# Binding the Phycisphaerae UPF0246 protein CMJ37_00645

The binder covers a surface of loops, helices and short stretches of strand, where lysines and arginines mingle with acidic and nonpolar side chains. This surface belongs to our target, the UPF0246 protein CMJ37_00645 from Phycisphaerae. All structures and binding effects here are computed rather than measured, and may be mistaken.

Target sequence: MLAVISPAKRLGTCPLPKSIETTAPRMANESRKLVELMRTFDAAGLSELMHISSSLAEENVQRFAAWKRTCTGDAEPAVCLFQGDVYRGLAVDGWKATDHRRAASHLRILSGLYGLLRPHDMILPHRLEMGTKLDHDRGRGLPAWWGTQITTALTEDLQQAKSKAIVNLASAEYAKAVQWDALPVPSVTCAFQESKGGKHRTLAAFAKPARGMFARWMLQAKPKSTEDLKAFNVDGYTFVPSASDESTLVFRRPQPAAA

Starting minibinder, 90 residues with four helices: GPLDALESWFDDPGLFRRMLDRLKESVRDFIEERARRGDDIDDDELDELDLEEGLPFFLEDEEDEEFRRAVRRAFRELYREAAREWRRRR

Co-folded model of the target and the binder:
Amino acid sequence: MLAVISPAKRLGTCPLPKSIETTAPRMANESRKLVELMRTFDAAGLSELMHISSSLAEENVQRFAAWKRTCTGDAEPAVCLFQGDVYRGLAVDGWKATDHRRAASHLRILSGLYGLLRPHDMILPHRLEMGTKLDHDRGRGLPAWWGTQITTALTEDLQQAKSKAIVNLASAEYAKAVQWDALPVPSVTCAFQESKGGKHRTLAAFAKPARGMFARWMLQAKPKSTEDLKAFNVDGYTFVPSASDESTLVFRRPQPAAA
Amino acid sequence: GPLDALESWFDDPGLFRRMLDRLKESVRDFIEERARRGDDIDDDELDELDLEEGLPFFLEDEEDEEFRRAVRRAFRELYREAAREWRRRR
Repeated sequence: MLAVISPAKRLGTCPLPKSIETTAPRMANESRKLVELMRTFDAAGLSELMHISSSLAEENVQRFAAWKRTCTGDAEPAVCLFQGDVYRGLAVDGWKATDHRRAASHLRILSGLYGLLRPHDMILPHRLEMGTKLDHDRGRGLPAWWGTQITTALTEDLQQAKSKAIVNLASAEYAKAVQWDALPVPSVTCAFQESKGGKHRTLAAFAKPARGMFARWMLQAKPKSTEDLKAFNVDGYTFVPSASDESTLVFRRPQPAAA
Repeated sequence: GPLDALESWFDDPGLFRRMLDRLKESVRDFIEERARRGDDIDDDELDELDLEEGLPFFLEDEEDEEFRRAVRRAFRELYREAAREWRRRR
């Protein structure tokens, strides 16, 4: 069963077992066109466009200037480069070669710059979020840039994996780039909530690591149907039937009992 | 203070401690990155662009505006303390 996650702004590295084959990003020609457009911005332009400091903007001017379609010495596997809260939940540092091979077949990463990434696609450090309001010859914003290309690639990956469903673990910002209704299988979104005083809230501080933990759990539990997903019970989360429907599975942590 | 206000969002002290530890990590990472780029490490208040750069990235998806404000205020307080400590090490 295929799962889709967001990238991360925090970047780093992780160990990759030598037996794991790396790959080139499949949409690199489209990425090159985006980079050519991003190169037309100076640091002040990037700062305004992406709402980042002048220092981070200058760093990203240099990153776009040095970008190459063919990966070079700074390139990292996508699943290792991204180090945000979802990736804390994935805990890739502890993966064995078998975990990596399962991820190659069942995990996909959305990207503003690269479109749709496999875990071991070799990519370069960059900042370009899917929600960036970039003007281009296909409209405005990166969802308009990618059009149906991400959905087409997901369709091919779903067919090759013989996946019966797709699990959306991406943020709303990144999920906007996918035409979910055009996919050949049903999609399921997972919600992770914290209970306080009879209220149930999604707090990103906990929901993002939970999305990563869910994706890691899927690699180990090997769910075959959406019904199997209801068994998720990592870190105190349990399935809540009354809050769920066929397309949205809600998981909650109960409040601790009074001592 | 701003940390007390943030703590009030949690029934479980363990969850608050996790949140606080992650905020402290984000502040440390932000200071180290600014130092690496040659930026001044200052205890002046962060302007809005600096704050957006340093905030925990999970906050981008947060829809509860009161919680977002509580996290932003806590980050500013932690940064102020950490920046002073950074300068003291000279």

Each step mutates the working design, the best binder so far, and is judged against it.

## 1. L49S

Binder L49, in helix 3, rests against target H51 and I52. With L49S, predicted binding improves, and the mutation is kept.

Serine only grazes target I52 and S53, while binder R37 gains a hydrogen bond to target S55 and contact with E59. A smaller side chain may let the neighboring helix settle closer.

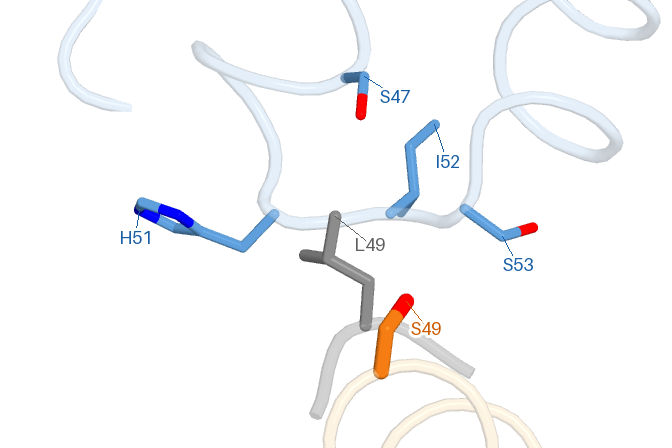
L49S, with the old side chain gray, the new one orange, and target S47, H51, I52 and S53 blue. Here and below, any dashes link polar atoms that lie close in one sampled model; the text counts only contacts that most of the models share.

## 2. D11L and E25D

Binder loop residue D11 lies against target K196, and E25 in helix 2 forms a salt bridge with target R88. With both mutations in place, the binder is predicted to fall far short of the working design, which stays as it is.

The variant cannot be placed reliably on the target. A shorter acid might not reach R88, but neither mutation can be blamed alone.

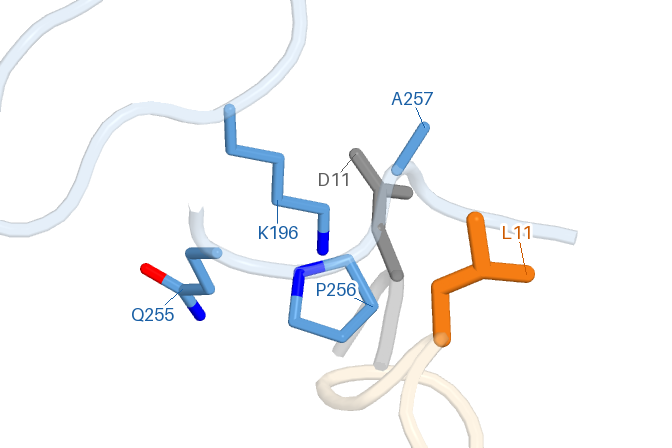
D11L beside target K196, Q255, P256 and A257.

## 3. M19Y

Binder M19, in helix 2, touches target A205. The computed outcome of M19Y is a large gain in binding, and it joins the working design.

Tyrosine spans target L203, A205 and F206, and binder F58 gains contact with target A204. The broad ring probably covers this nonpolar loop more fully than methionine can.

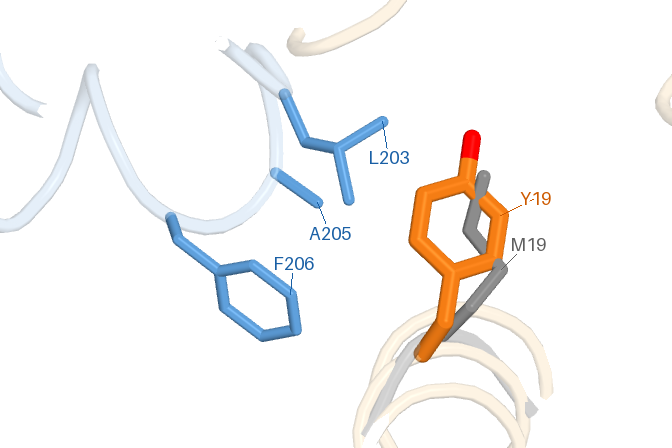
M19Y with target L203, A205 and F206, the old binder laid onto the new pose.

## 4. E25Y

Binder E25 pairs with target R88. E25Y weakens predicted affinity, so glutamate stays.

Tyrosine makes only glancing contact with the arginine. The lost charge pairing is the likely cost.

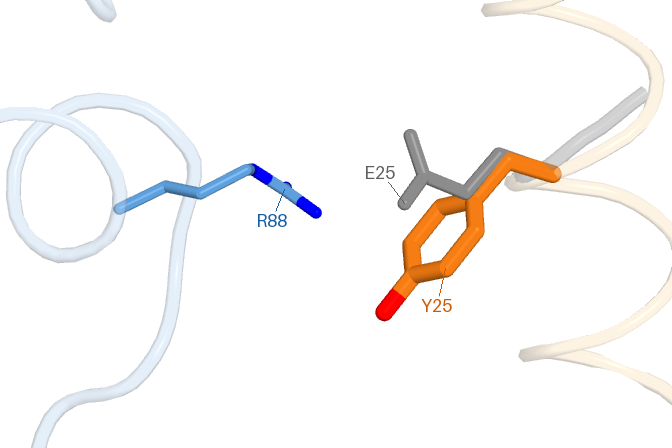
E25Y beside target R88.

## 5. D12M

Binder D12, in the first loop, forms a salt bridge with target K196. The D12M form is expected to grip the target about as tightly, and is not adopted.

Methionine lies against target K196 and Q255, perhaps making up in surface contact what it loses in charge.

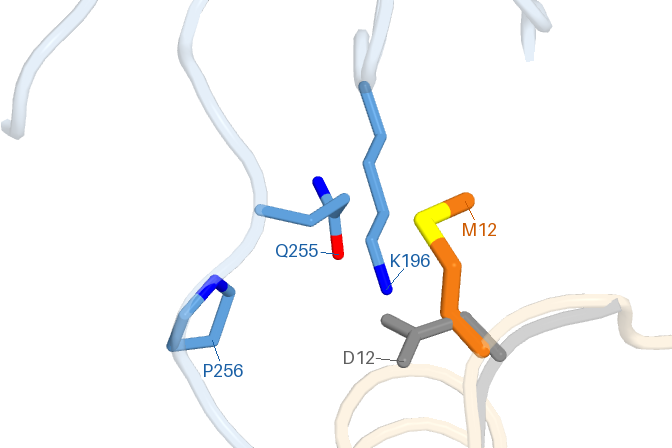
D12M with target K196, Q255 and P256.

## 6. F58Q

Binder F58, in helix 3, sits on target A204 and A205. F58Q leaves the modelled stability of the complex essentially unchanged, and phenylalanine stays.

Glutamine skims target K9, A204 and K208, and binder E60 and D61 lose salt bridges. Binder F57 shifts from target K9 to A204 and A205, so one ring may be standing in for the other.

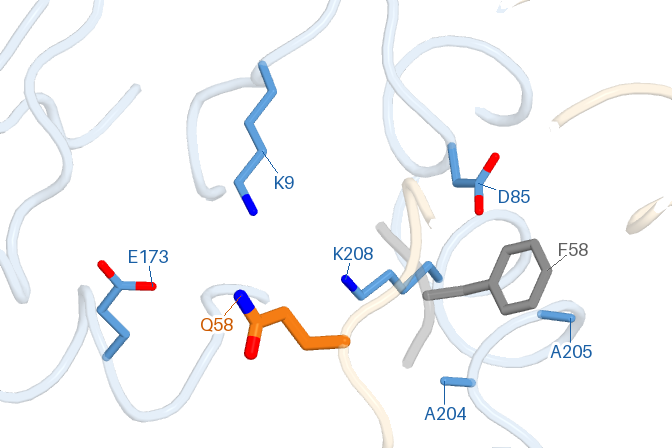
F58Q among target K9, A204, A205 and K208.

## 7. W9L and D29Y

Binder W9, in helix 1, hydrogen-bonds through its backbone to target R201, while D29 in helix 2 forms a salt bridge with target R10. For this pair, predicted binding improves, and both are carried forward.

Leucine keeps the backbone bond. Tyrosine lies against R10 without the salt bridge, and binder D61 loses its pairing with target R211. These contacts do not explain the gain, and neither mutation is tested alone.

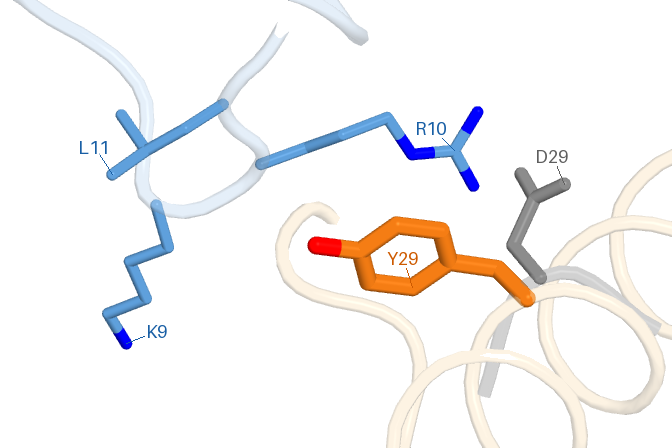
D29Y beside target K9, R10 and L11.

## 8. Y29D, F57W and W86Y

Binder Y29 touches target R10, F57 in helix 3 touches target K9, and W86 in helix 4 has no lasting target contact. With all three mutations in place, the binder is predicted to underperform the working design, so none is kept.

D29 hardly reaches R10, and Y86 remains unengaged. W57 meets target P7, A8, K9 and E129, with a backbone hydrogen bond to K208, while binder R22 stops resting on target R88. The cause is unclear, but a wider footprint at one position evidently guarantees no overall gain.

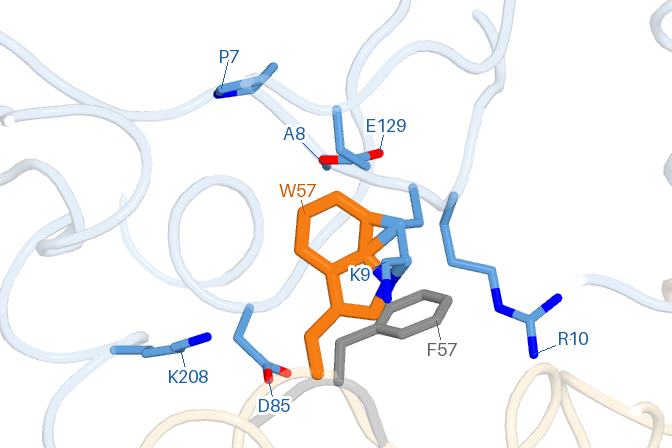
F57W with target P7, A8, K9, E129 and K208.

## 9. D50E, P56S and E66A

In the binder's helix 3, D50 brushes target S53 and P56 has no stable partner on the target, nor does E66 in helix 4. The predicted outcome is a gain in binding, and all three enter the working design.

Binder S56 now contacts target K9, while E50 and A66 engage the target no more than before. Replacing proline could also relax the helix, although the credit cannot be divided.

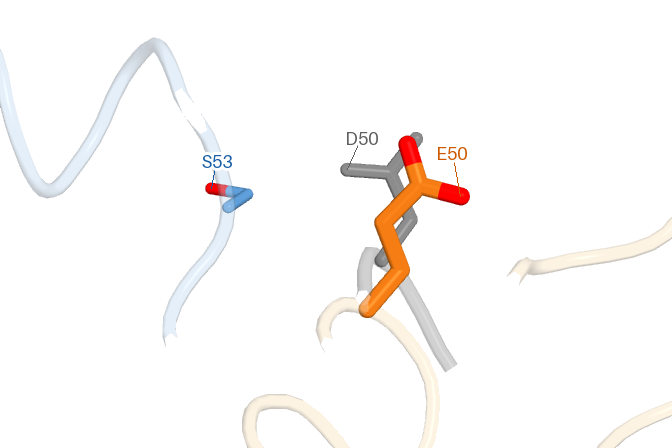
D50E near target S53.

## 10. Y29D and F57W

Binder Y29 lies on target R10, and F57 now rests on target K208. The pair leaves computed affinity about where it is, and is set aside.

D29 forms salt bridges with target R10 and R88, and W57 contacts target K9. Comparison with step 8 casts suspicion on W86Y, though the working design has changed in between.

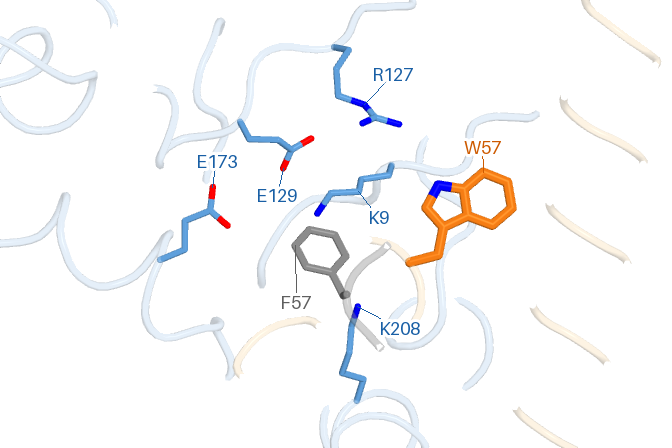
F57W among target K9, R127, E129, E173 and K208.

## 11. F10Y, F58V and E60R

Binder loop residue F10 grazes target R201 and L203, and F58 sits on target A205. Binder E60, in the loop after helix 3, pairs with target K208 and R211, close to the like-charged E173. This triple mutant is predicted to grip far less tightly, and is dropped.

No dependable bound structure emerges. Arginine at 60 may repel its basic neighbors and valine may cover less of the nonpolar loop, but their effects are not separated.

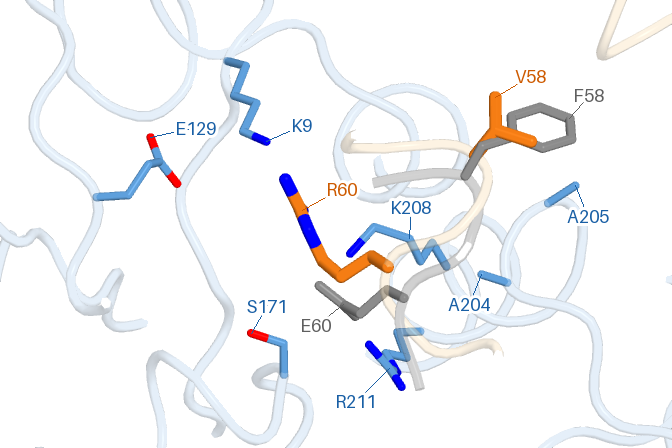
E60R and F58V with target K9, A204, A205, K208 and R211, the variant laid onto the earlier design's pose.

## 12. F67L

Binder F67, in helix 4, presses against target R201 and L203. F67L stabilizes the modelled complex and is kept.

Leucine touches both only lightly, and some contacts elsewhere are lost, but the backbones of binder F58 and E60 gain hydrogen bonds to target K208. Less bulk may allow that segment to seat better.

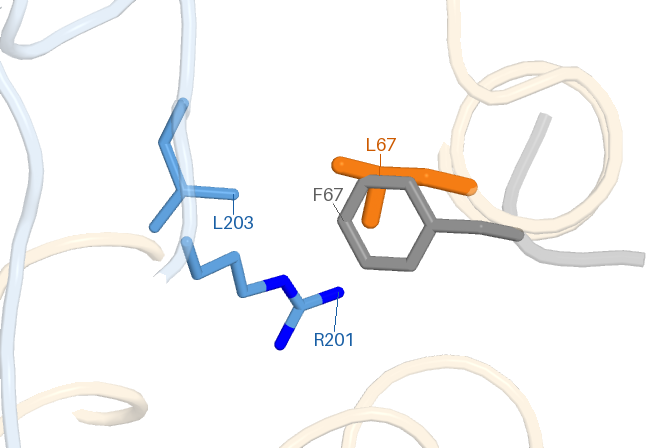
F67L beside target R201 and L203.

## 13. P13Y

Binder P13, at the start of helix 2, just reaches target A258. With P13Y, predicted binding is essentially unaffected, so proline stays.

Tyrosine finds no steady partner, suggesting that this position contributes little to the interface.

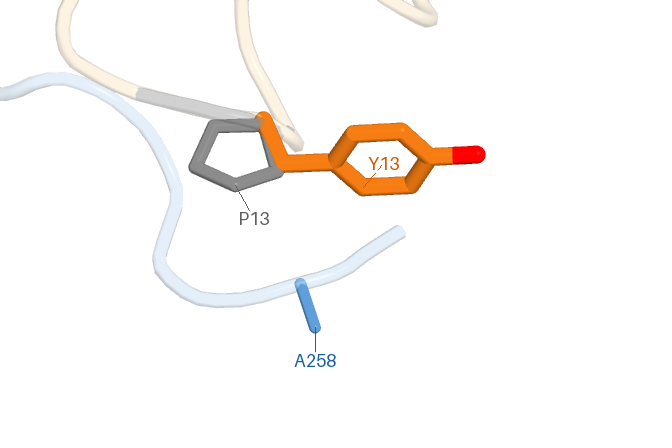
P13Y near target A258.

## 14. Y29D and F57W

Binder Y29 still touches target R10, while F57 now lies against target K9 and R10. With these mutations in place, the binder is expected to roughly match the working design, which is retained.

D29 forms a salt bridge with R10, and W57 keeps the same partners as phenylalanine. As in step 10, both positions may be tolerant, or the two effects may cancel.

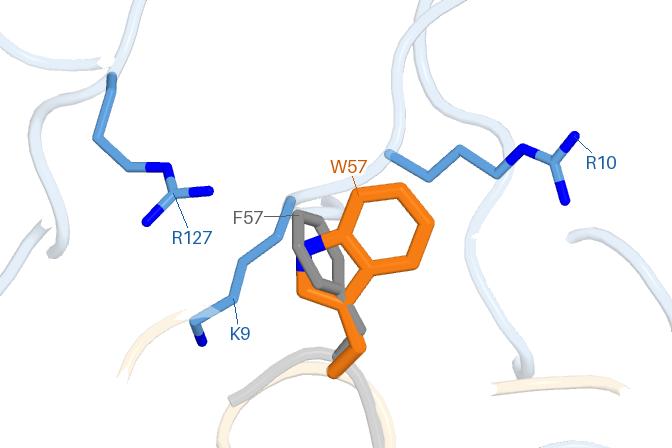
F57W with target K9, R10 and R127.

## The resulting design

The best design overall comes from step 12 and carries W9L, M19Y, D29Y, L49S, D50E, P56S, E66A and F67L. It is predicted to bind far better than the start, and its interface is modelled with confidence.

Final sequence: GPLDALESLFDDPGLFRRYLDRLKESVRYFIEERARRGDDIDDDELDESELEEGLSFFLEDEEDEALRRAVRRAFRELYREAAREWRRRR

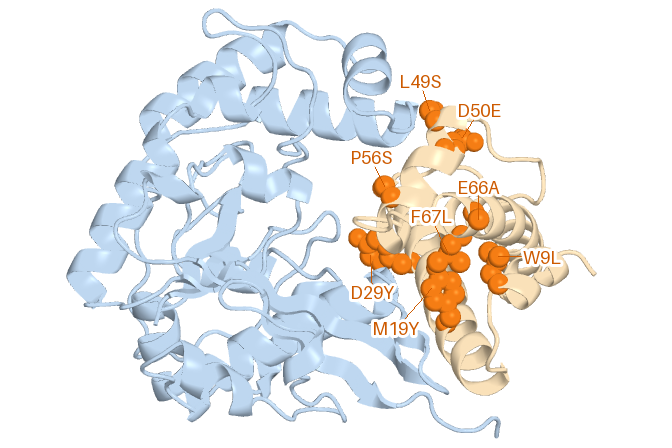
The final complex, with the target pale blue, the binder pale orange, and side chains that differ from the start as orange spheres.

## What this target wants from a binder

The predictions most clearly favor a broad aromatic side chain, tyrosine, at binder position 19, covering target L203, A205 and F206 alongside binder L15. They also favor glutamate at 25, facing target R88. Binder R22, R36, R37 and E53 add polar contacts with target D85, E59, S55 and S53 respectively, though no step tests them.

Smaller side chains are favored at binder positions 49 and 67, where serine and leucine give up local contact as hydrogen bonds appear elsewhere. Binder positions 12, 13 and 58 each tolerate the single substitution tried, and 29 and 57 tolerate a joint change.

The predictions argue against trading the acid at 25 for tyrosine. They also counsel caution with D11L, E25D, F10Y, F58V and E60R, which appear only in combinations with large predicted losses. Keeping an acid at binder position 60, near target K9, K208 and R211, is the prudent inference.